# Side-chain swaps in a minibinder against a Triticeae cystatin domain-containing protein

Target, a cystatin domain-containing protein from Triticeae: GKKWMGEEVMLAFEKYKEGKSQFKDVVDYGLDELQHQCFSMESDDHTFHHFNFTVKMKKSDGDWSSTPYFAEVKEIYGRKYYSCYELSSYDDGHCNACKN

Starting minibinder: KLRIVIEIDKNNVKIYAYASKITRNKEKLMRLAGKIIWKFKEDDKEKFIKITRELFKIIKKLQ

Predicted complex (target, then binder):
């Protein structure tokens, strides 16, 4: 399961990264670690997939660094919706499916 | 109100069903849960999703 879930989370991250100036100096990046995952099914047509993960990134003048993110891949009636945001030391991500 | 949650922490897979009443077919439900875990370990996305839907439908009928 790790390969296809790693592909899914990196797709969400790539959509988040797109067009953002904070990433313009990034020359290489990839999945560092999948820390936690939750797959929730509420109907045949409503699924939610949540990820806590880290991404390693290298800037042109720097060494590799690793940053934590949260991602959601929501599939509703066959359409996928992606969201992703950076975690901080005060924000561990939110997943109602995982916490209920 | 029915929800199936599959929690994955490295290679540890846990399956929760949030349903009103489940009093029968315990052995069948456990076998399906085992198949879901097995297909996750085999990296078989299509069968993982398919068997999870099958589990969802069976629990839905038991409510």
């Amino acid at each position: 399961g790790k390969k296809w879930m790693g592909e899914e989370v990196m797709l969400a991250f790539e959509k988040y990264k797109e067009g953002k100036s904070q990433f313009k100096d990034v020359v290489d990046y990839g999945l560092d670690e999948l820390q936690h995952q939750c797959f929730s099914m509420e109907s045949d047509d409503h699924t939610f997939h949540h990820f806590n993960f880290t991404v390693k990134m290298k800037k042109s003048d720097g060494d590799w660094s690793s940053t934590p993110y949260f991602a959601e891949v929501k599939e509703i009636y066959g359409r996928k919706y992606y969201s992703c945001y950076e975690l901080s030391s005060y924000d561990d991500g939110h997943c109602n499916a995982c916490k209920n | 109100k029915l929800r199936i949650v599959i929690e994955i922490d490295k290679n540890n897979v846990k399956i929760y069903a949030y349903a009103s009443k489940i009093t029968r077919n315990k052995e069948k439900l456990m076998r399906l849960a085992g198949k879901i875990i097995w297909k996750f370990k085999e990296d078989d996305k299509e069968k993982f999703i398919k068997i999870t839907r099958e589990l969802f439908k069976i629990i839905k009928k038991l409510q």

The binder's first strand pairs with the target strand running through Gln37, Phe39 and Met41. Its second helix covers the target's Trp4, Phe39 and Met41, while its first helix and the following loop meet the target's N-terminus.

All structures and binding effects here are computed, not measured. Each round swaps binder residues in the parent sequence, the best design so far.

## Round 1: Leu2Asn + Ile4Val + Phe48Tyr

Is predicted binding gained or reduced with Leu2Asn + Ile4Val + Phe48Tyr?

Result: Reduced. The variant cannot be placed reliably on the target. In the parent, Leu2 grazes the target, Ile4 pairs with the backbone of its Met41, and Phe48 rests against its Trp4 and Phe39. A hydroxyl may suit that aromatic patch poorly, but no swap is isolated.

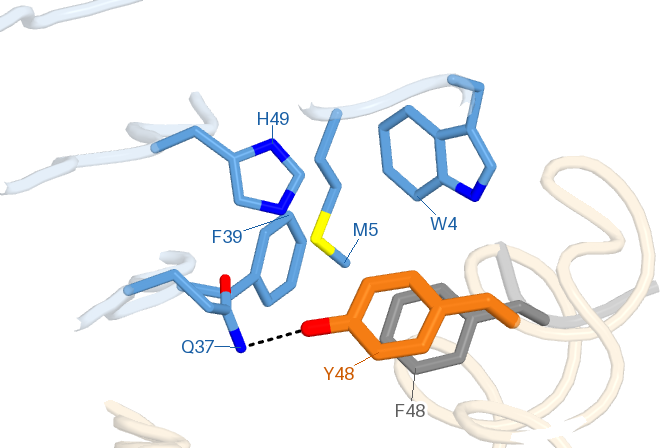
Phe48Tyr near target Trp4, Met5 and Phe39, with the old side chain gray, the new one orange and target residues blue. Here and below, any dashes link polar atoms that lie close in one sampled model; the description keeps to bonds found in a majority of the models.

## Round 2: Lys26Gly

Is the Lys26Gly variant predicted to be better, worse or tied?

Result: Worse. Lys26, in the first helix, has no lasting hold on the target, yet the variant's placement becomes uncertain. Glycine's flexibility may destabilize the helix.

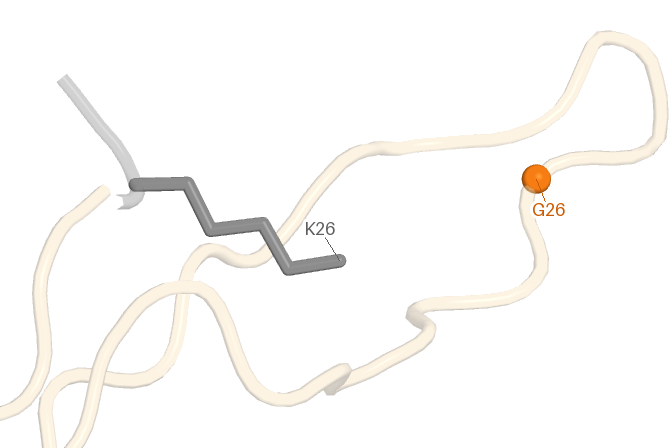
Lys26Gly, with the variant laid onto the parent's pose.

## Round 3: Ile4Val + Phe40Tyr + Phe56Leu

Does Ile4Val + Phe40Tyr + Phe56Leu improve modelled binding?

Result: Yes, and all three carry forward. Val4 keeps the backbone bond to target Met41, and Leu56 covers target Met41, Glu42 and Ser43 as phenylalanine did. Tyr40 stays against target Gly1 and Met5 but loses the backbone bond to Gly1. Elsewhere, binder Arg53 reaches target Asp44. The credit cannot be divided.

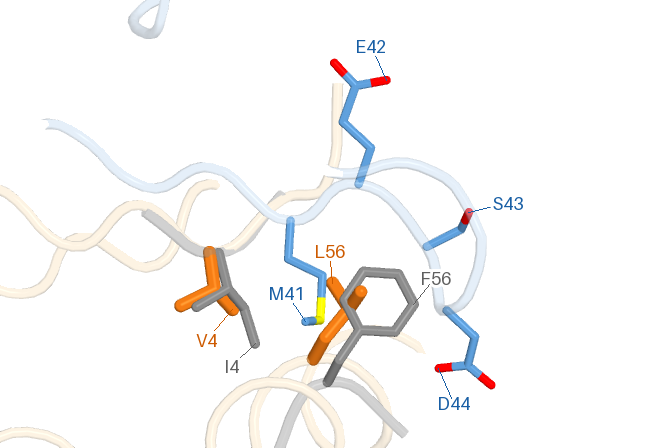
Phe56Leu and Ile4Val near target Met41, Glu42, Ser43 and Asp44.

## Round 4: Glu7Lys + Lys61Glu

Does the Glu7Lys + Lys61Glu variant gain or lose predicted affinity, and why?

Result: It gains affinity and becomes the parent sequence. On the first strand, Glu7 hydrogen-bonds to target His36, whereas Lys7 lies along target His36, Cys38 and Cys98. Binder Asp9 takes over the bond to His36. Position 61 stays off the interface, making Lys7 the likelier contributor, though this round cannot separate them.

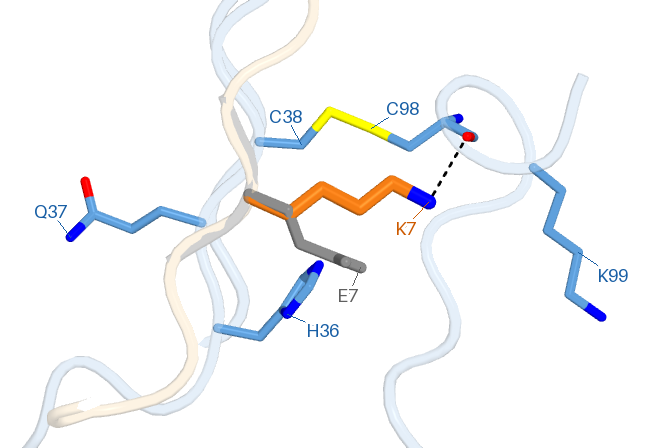
Glu7Lys near target His36, Cys38 and Cys98.

## Round 5: Val13Pro

Does Val13Pro impair computed binding?

Result: Yes, severely. Neither residue engages the target from this second-strand position, but binder Arg3 and Val5 lose contacts with target Asn100 and Ser40. Proline lacks a backbone NH and may distort the binder's sheet.

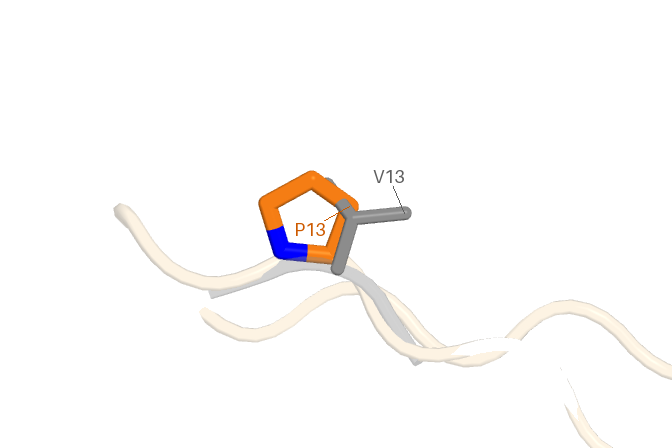
Val13Pro, with no target residue close enough to draw.

## Round 6: Ile6Val

Is modelled binding gained or reduced with Ile6Val?

Result: Gained, so Val6 is kept. Both residues pair with the backbone of target Phe39, although valine gives up isoleucine's side-chain packing there in this model. Valine suits a strand, but the contacts do not explain the gain.

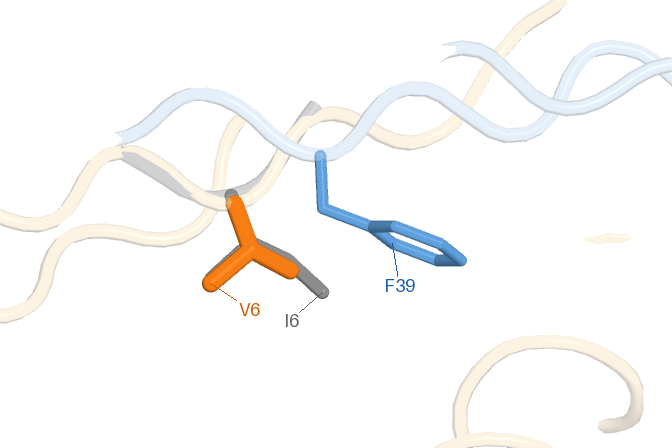
Ile6Val beside target Phe39.

## Round 7: Lys7Asp

Which describes the prediction for Lys7Asp: better, worse or tie?

Result: Worse, by a wide margin. Lys7 lies against target Cys38 and Cys98 and hydrogen-bonds to the Cys98 backbone. Asp7 only brushes target Gln37 and Cys98. Short and negative, it probably offers neither the reach nor the charge this spot favors.

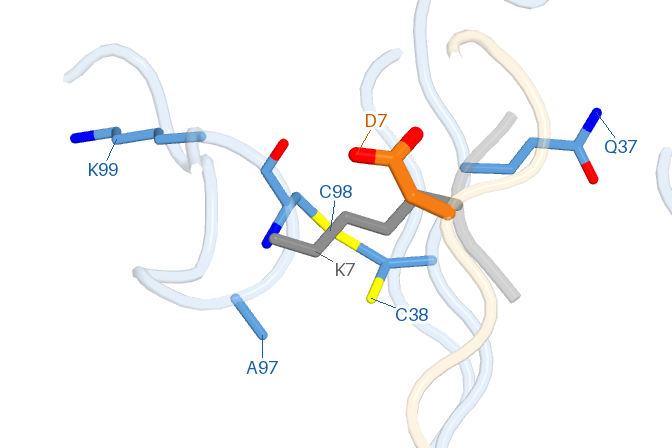
Lys7Asp near target Gln37, Cys38 and Cys98.

## Round 8: Arg53Lys

Does Arg53Lys improve predicted binding?

Result: No, it makes binding much worse. From the second helix, Arg53 leans on target Met41 and forms a salt bridge with target Asp44. Lys53 retains only Met41. Losing Asp44 is a plausible cause, since lysine has the same charge but less reach.

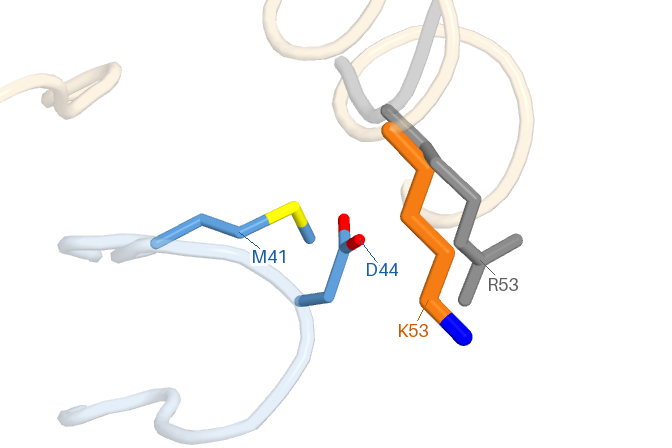
Arg53Lys near target Met41 and Asp44.

## Round 9: Leu2Pro

Does the Leu2Pro variant gain or lose computed affinity, and why?

Result: It gains affinity and becomes the parent sequence. Both residues merely skim target Glu42, and binder Lys1 loses its salt bridge to that residue, so contacts do not account for the improvement. Proline may stiffen the loop leading into the first strand.

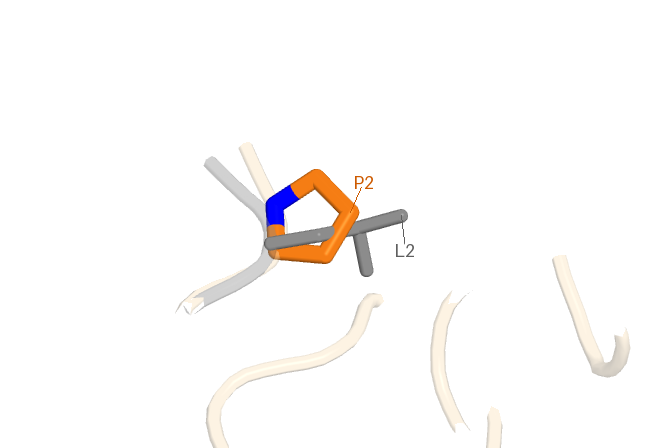
Leu2Pro, with no target residue close enough to draw.

## Round 10: Arg53Lys

With Pro2 in place, does Arg53Lys impair modelled binding?

Result: No; binding is left about intact, and the parent keeps Arg53. The salt bridge is again lost, but this time Lys53 touches both target Met41 and Asp44. Staying against Asp44 may matter more than the bridge itself, and this swap's cost appears to depend on context.

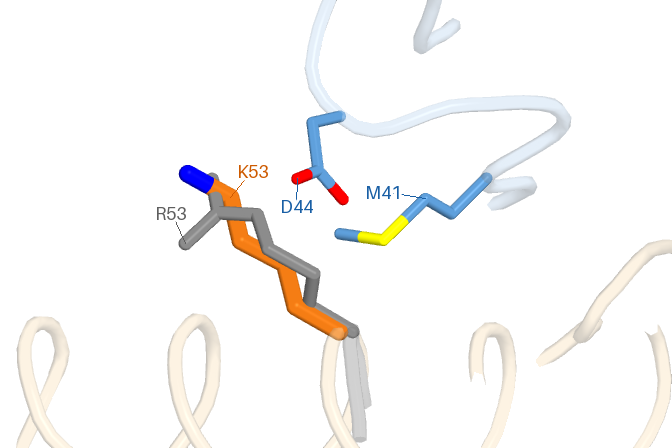
Arg53Lys in the Pro2 parent, near target Met41 and Asp44.

## Round 11: Glu27Asp

Is computed binding gained or reduced with Glu27Asp?

Result: Neither; it is essentially unchanged, and Glu27 stays. This first-helix position has no persistent target contact in either form, and the swap preserves its charge.

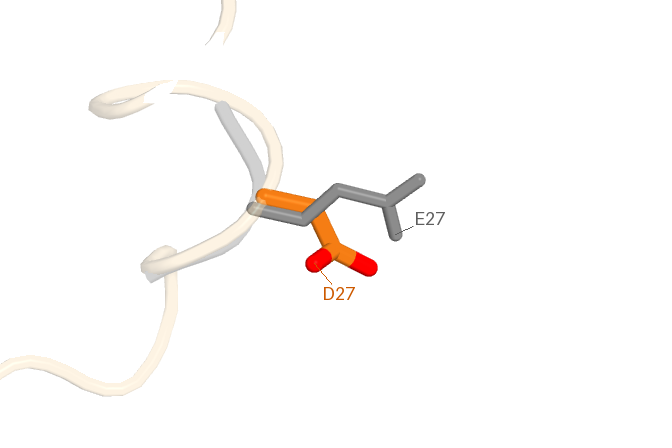
Glu27Asp, with no target residue close enough to draw.

## Round 12: Lys26Gly

In the current parent sequence, is Lys26Gly predicted to be better, worse or tied?

Result: Worse, and greatly so. Position 26 remains off the interface, but binder Arg53 slips off target Met41. As in round 2, a loosened helix could be disturbing the interface indirectly.

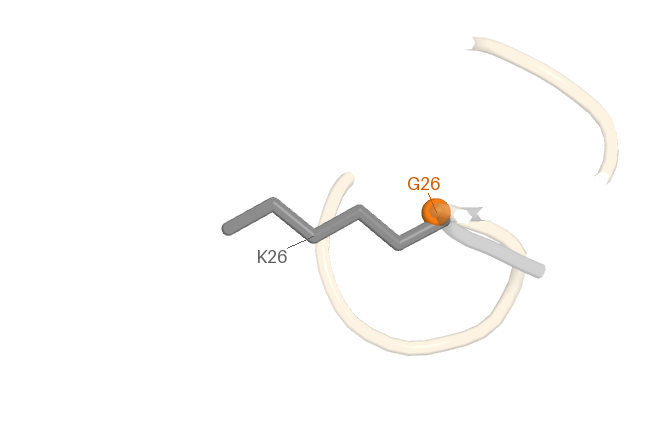
Lys26Gly, with no target residue close enough to draw.

## Round 13: Val6Gln + Asp43Glu

Does Val6Gln + Asp43Glu improve predicted binding?

Result: No, it makes binding far worse. Gln6 keeps the backbone bond to target Phe39 but loses the packing that Val6 makes in this parent. In the loop between the helices, Asp43 hydrogen-bonds to the backbone of target Lys3 and Trp4, while the longer Glu43 hardly reaches Trp4. Binder Ile8 and Tyr40 also leave target Met5. Either swap could be responsible.

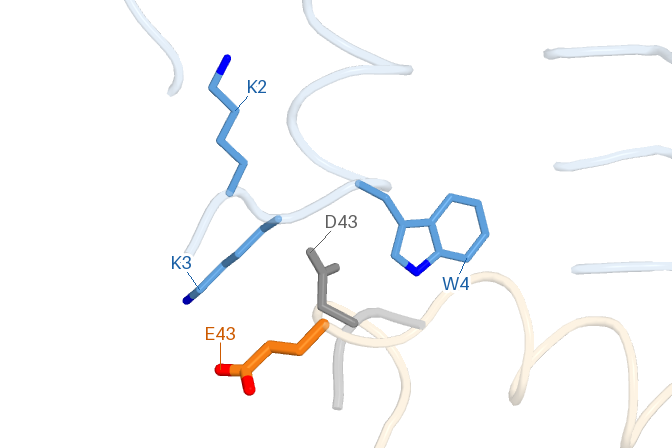
Asp43Glu near target Lys2, Lys3 and Trp4.

## Round 14: Lys7Glu

Does the Lys7Glu variant gain or lose modelled affinity, and why?

Result: It loses a great deal. Glu7 trades lysine's contact with target Cys98 for packing on target His36 and Cys38 and a hydrogen bond to His36. Both acids fare badly here, which suggests that negative charge is unwelcome and supports a role for Lys7 in round 4.

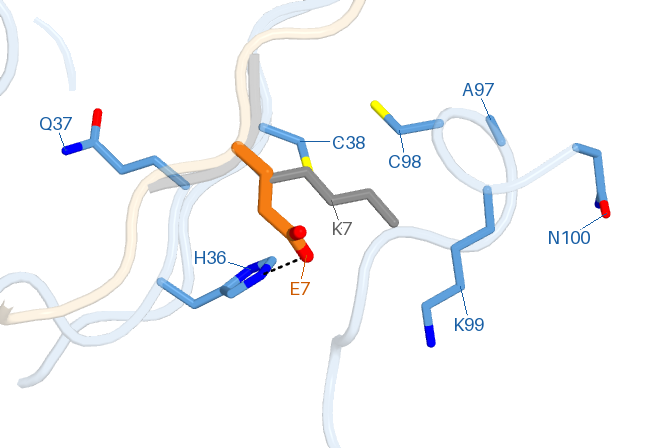
Lys7Glu near target His36, Cys38 and Cys98.

## Round 15: Lys10Leu + Glu42Gln

Does Lys10Leu + Glu42Gln impair computed binding?

Result: Yes, heavily. Binder Lys10, in the loop between the strands, forms a salt bridge with target Glu33, whereas Leu10 pairs with target Gln37. The strand slides by two residues, so binder Val6 now pairs with target Met41 and Ile8 with target Phe39. Gln42 loses a faint touch on target Lys2. The salt bridge may help hold the register, though neither swap is tested alone.

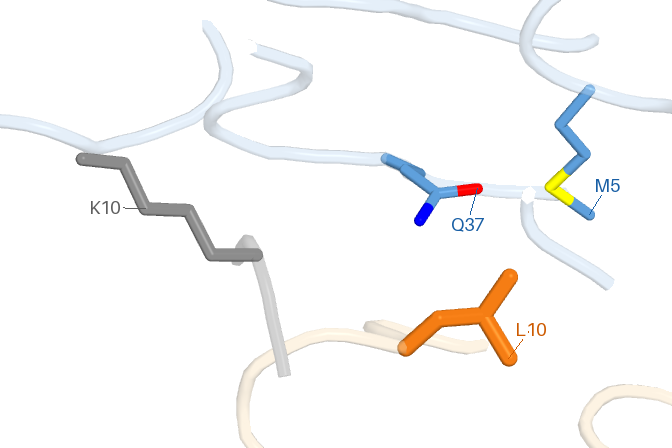
Lys10Leu near target Met5 and Gln37, with the old binder laid onto the new pose.

## Round 16: Ile8Tyr

Is predicted binding gained or reduced with Ile8Tyr?

Result: Sharply reduced. On the first strand, Ile8 nestles against target Met5 and Gln37. Tyr8 keeps Gln37 and hydrogen-bonds to target Lys2, but leaves Met5, as does binder Phe48. The ring is probably too bulky for this hydrophobic cluster.

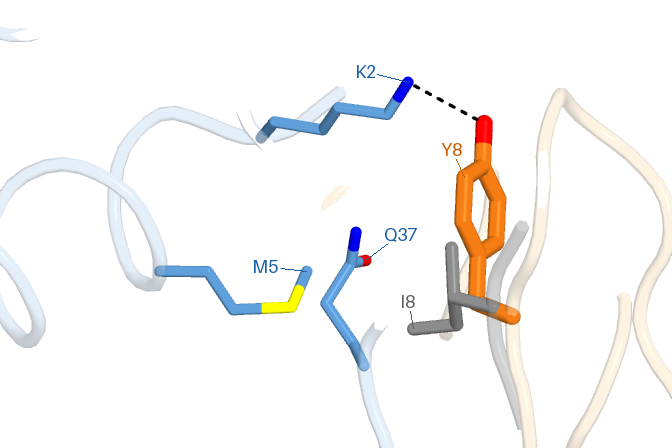
Ile8Tyr near target Lys2, Met5 and Gln37.

## Round 17: Lys10Arg + Tyr40Asp + Lys45His

Does Lys10Arg + Tyr40Asp + Lys45His come out better, worse or tied in the prediction?

Result: Far worse. Arg10 preserves the salt bridge with target Glu33, and His45 stays on target Trp4 while removing a like-charge encounter with target Lys80. Asp40, however, loses Tyr40's hold on target Lys2 and Met5. That makes it the leading suspect, without isolating it.

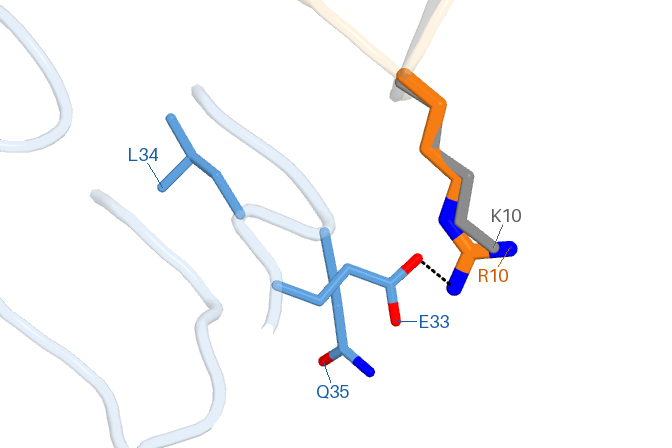
Lys10Arg near target Glu33, Leu34 and Gln35.

## Round 18: Arg3Asn

Does Arg3Asn improve modelled binding?

Result: No, it makes binding much worse. Both first-strand residues touch target Glu42, so contacts alone do not explain the drop. Asparagine removes a positive charge beside an acid and is a poor strand former; either could matter.

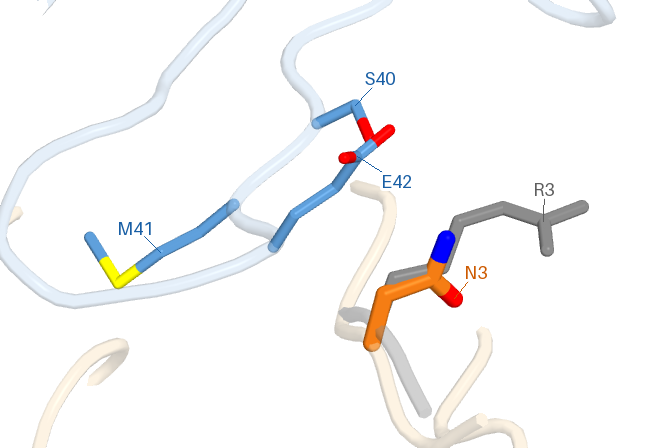
Arg3Asn near target Ser40, Met41 and Glu42.

## Round 19: Lys7Leu

Does the Lys7Leu variant gain or lose predicted affinity, and why?

Result: It loses affinity, though less drastically than with the acids. Leu7 keeps lysine's contact with target Cys98 and adds target Cys38. Packing therefore seems insufficient, and the positive charge probably contributes.

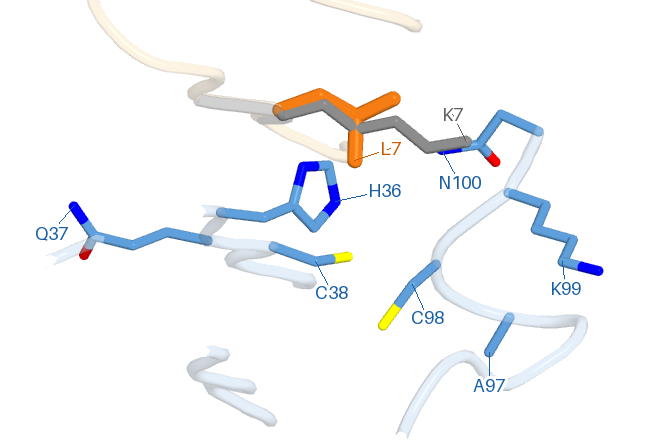
Lys7Leu near target Cys38 and Cys98.

## The final design and what the target favors

The best design is the one from round 9, carrying Leu2Pro + Ile4Val + Ile6Val + Glu7Lys + Phe40Tyr + Phe56Leu + Lys61Glu. It is predicted to bind far better than the start, with a confidently modelled interface.

Final sequence: KPRVVVKIDKNNVKIYAYASKITRNKEKLMRLAGKIIWKYKEDDKEKFIKITRELLKIIKELQ

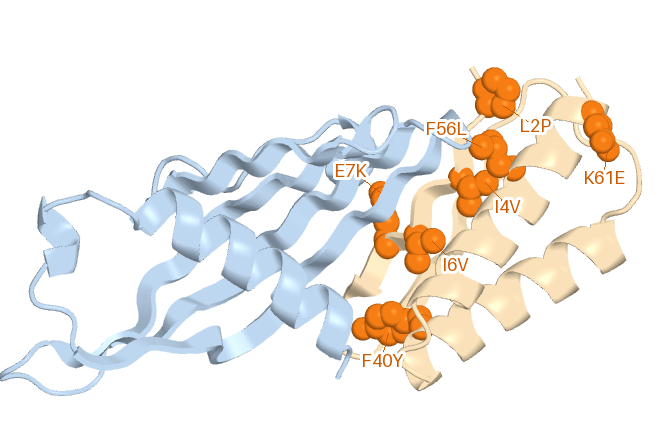
The final complex, with the target pale blue, the binder pale orange and side chains that differ from the start as orange spheres.

The predictions favor a strand with compact, branched side chains at binder positions 4, 6 and 8, paired with target Met41, Phe39 and Gln37. Hydrophobic binder residues Tyr40, Phe48, Ile49 and Leu56 cover the surface formed by target Trp4, Met5, Phe39 and Met41.

Around this core, the favored design has long, positive side chains: Arg3 beside target Glu42, Lys7 against target Cys98, Lys10 at target Glu33 and Arg53 at target Asp44, where lysine is an unreliable substitute. A short acid, binder Asp43, holds the backbone of target Lys3 and Trp4.

The predictions argue against acids at binder position 7, a bulky ring at 8 and asparagine at 3. Combined swaps also cast doubt on polar residues at 6 and 40, a longer acid at 43 and loss of charge at 10. Away from the interface, proline is favored in the loop at position 2, but proline at strand position 13 and glycine at helix position 26 are best avoided.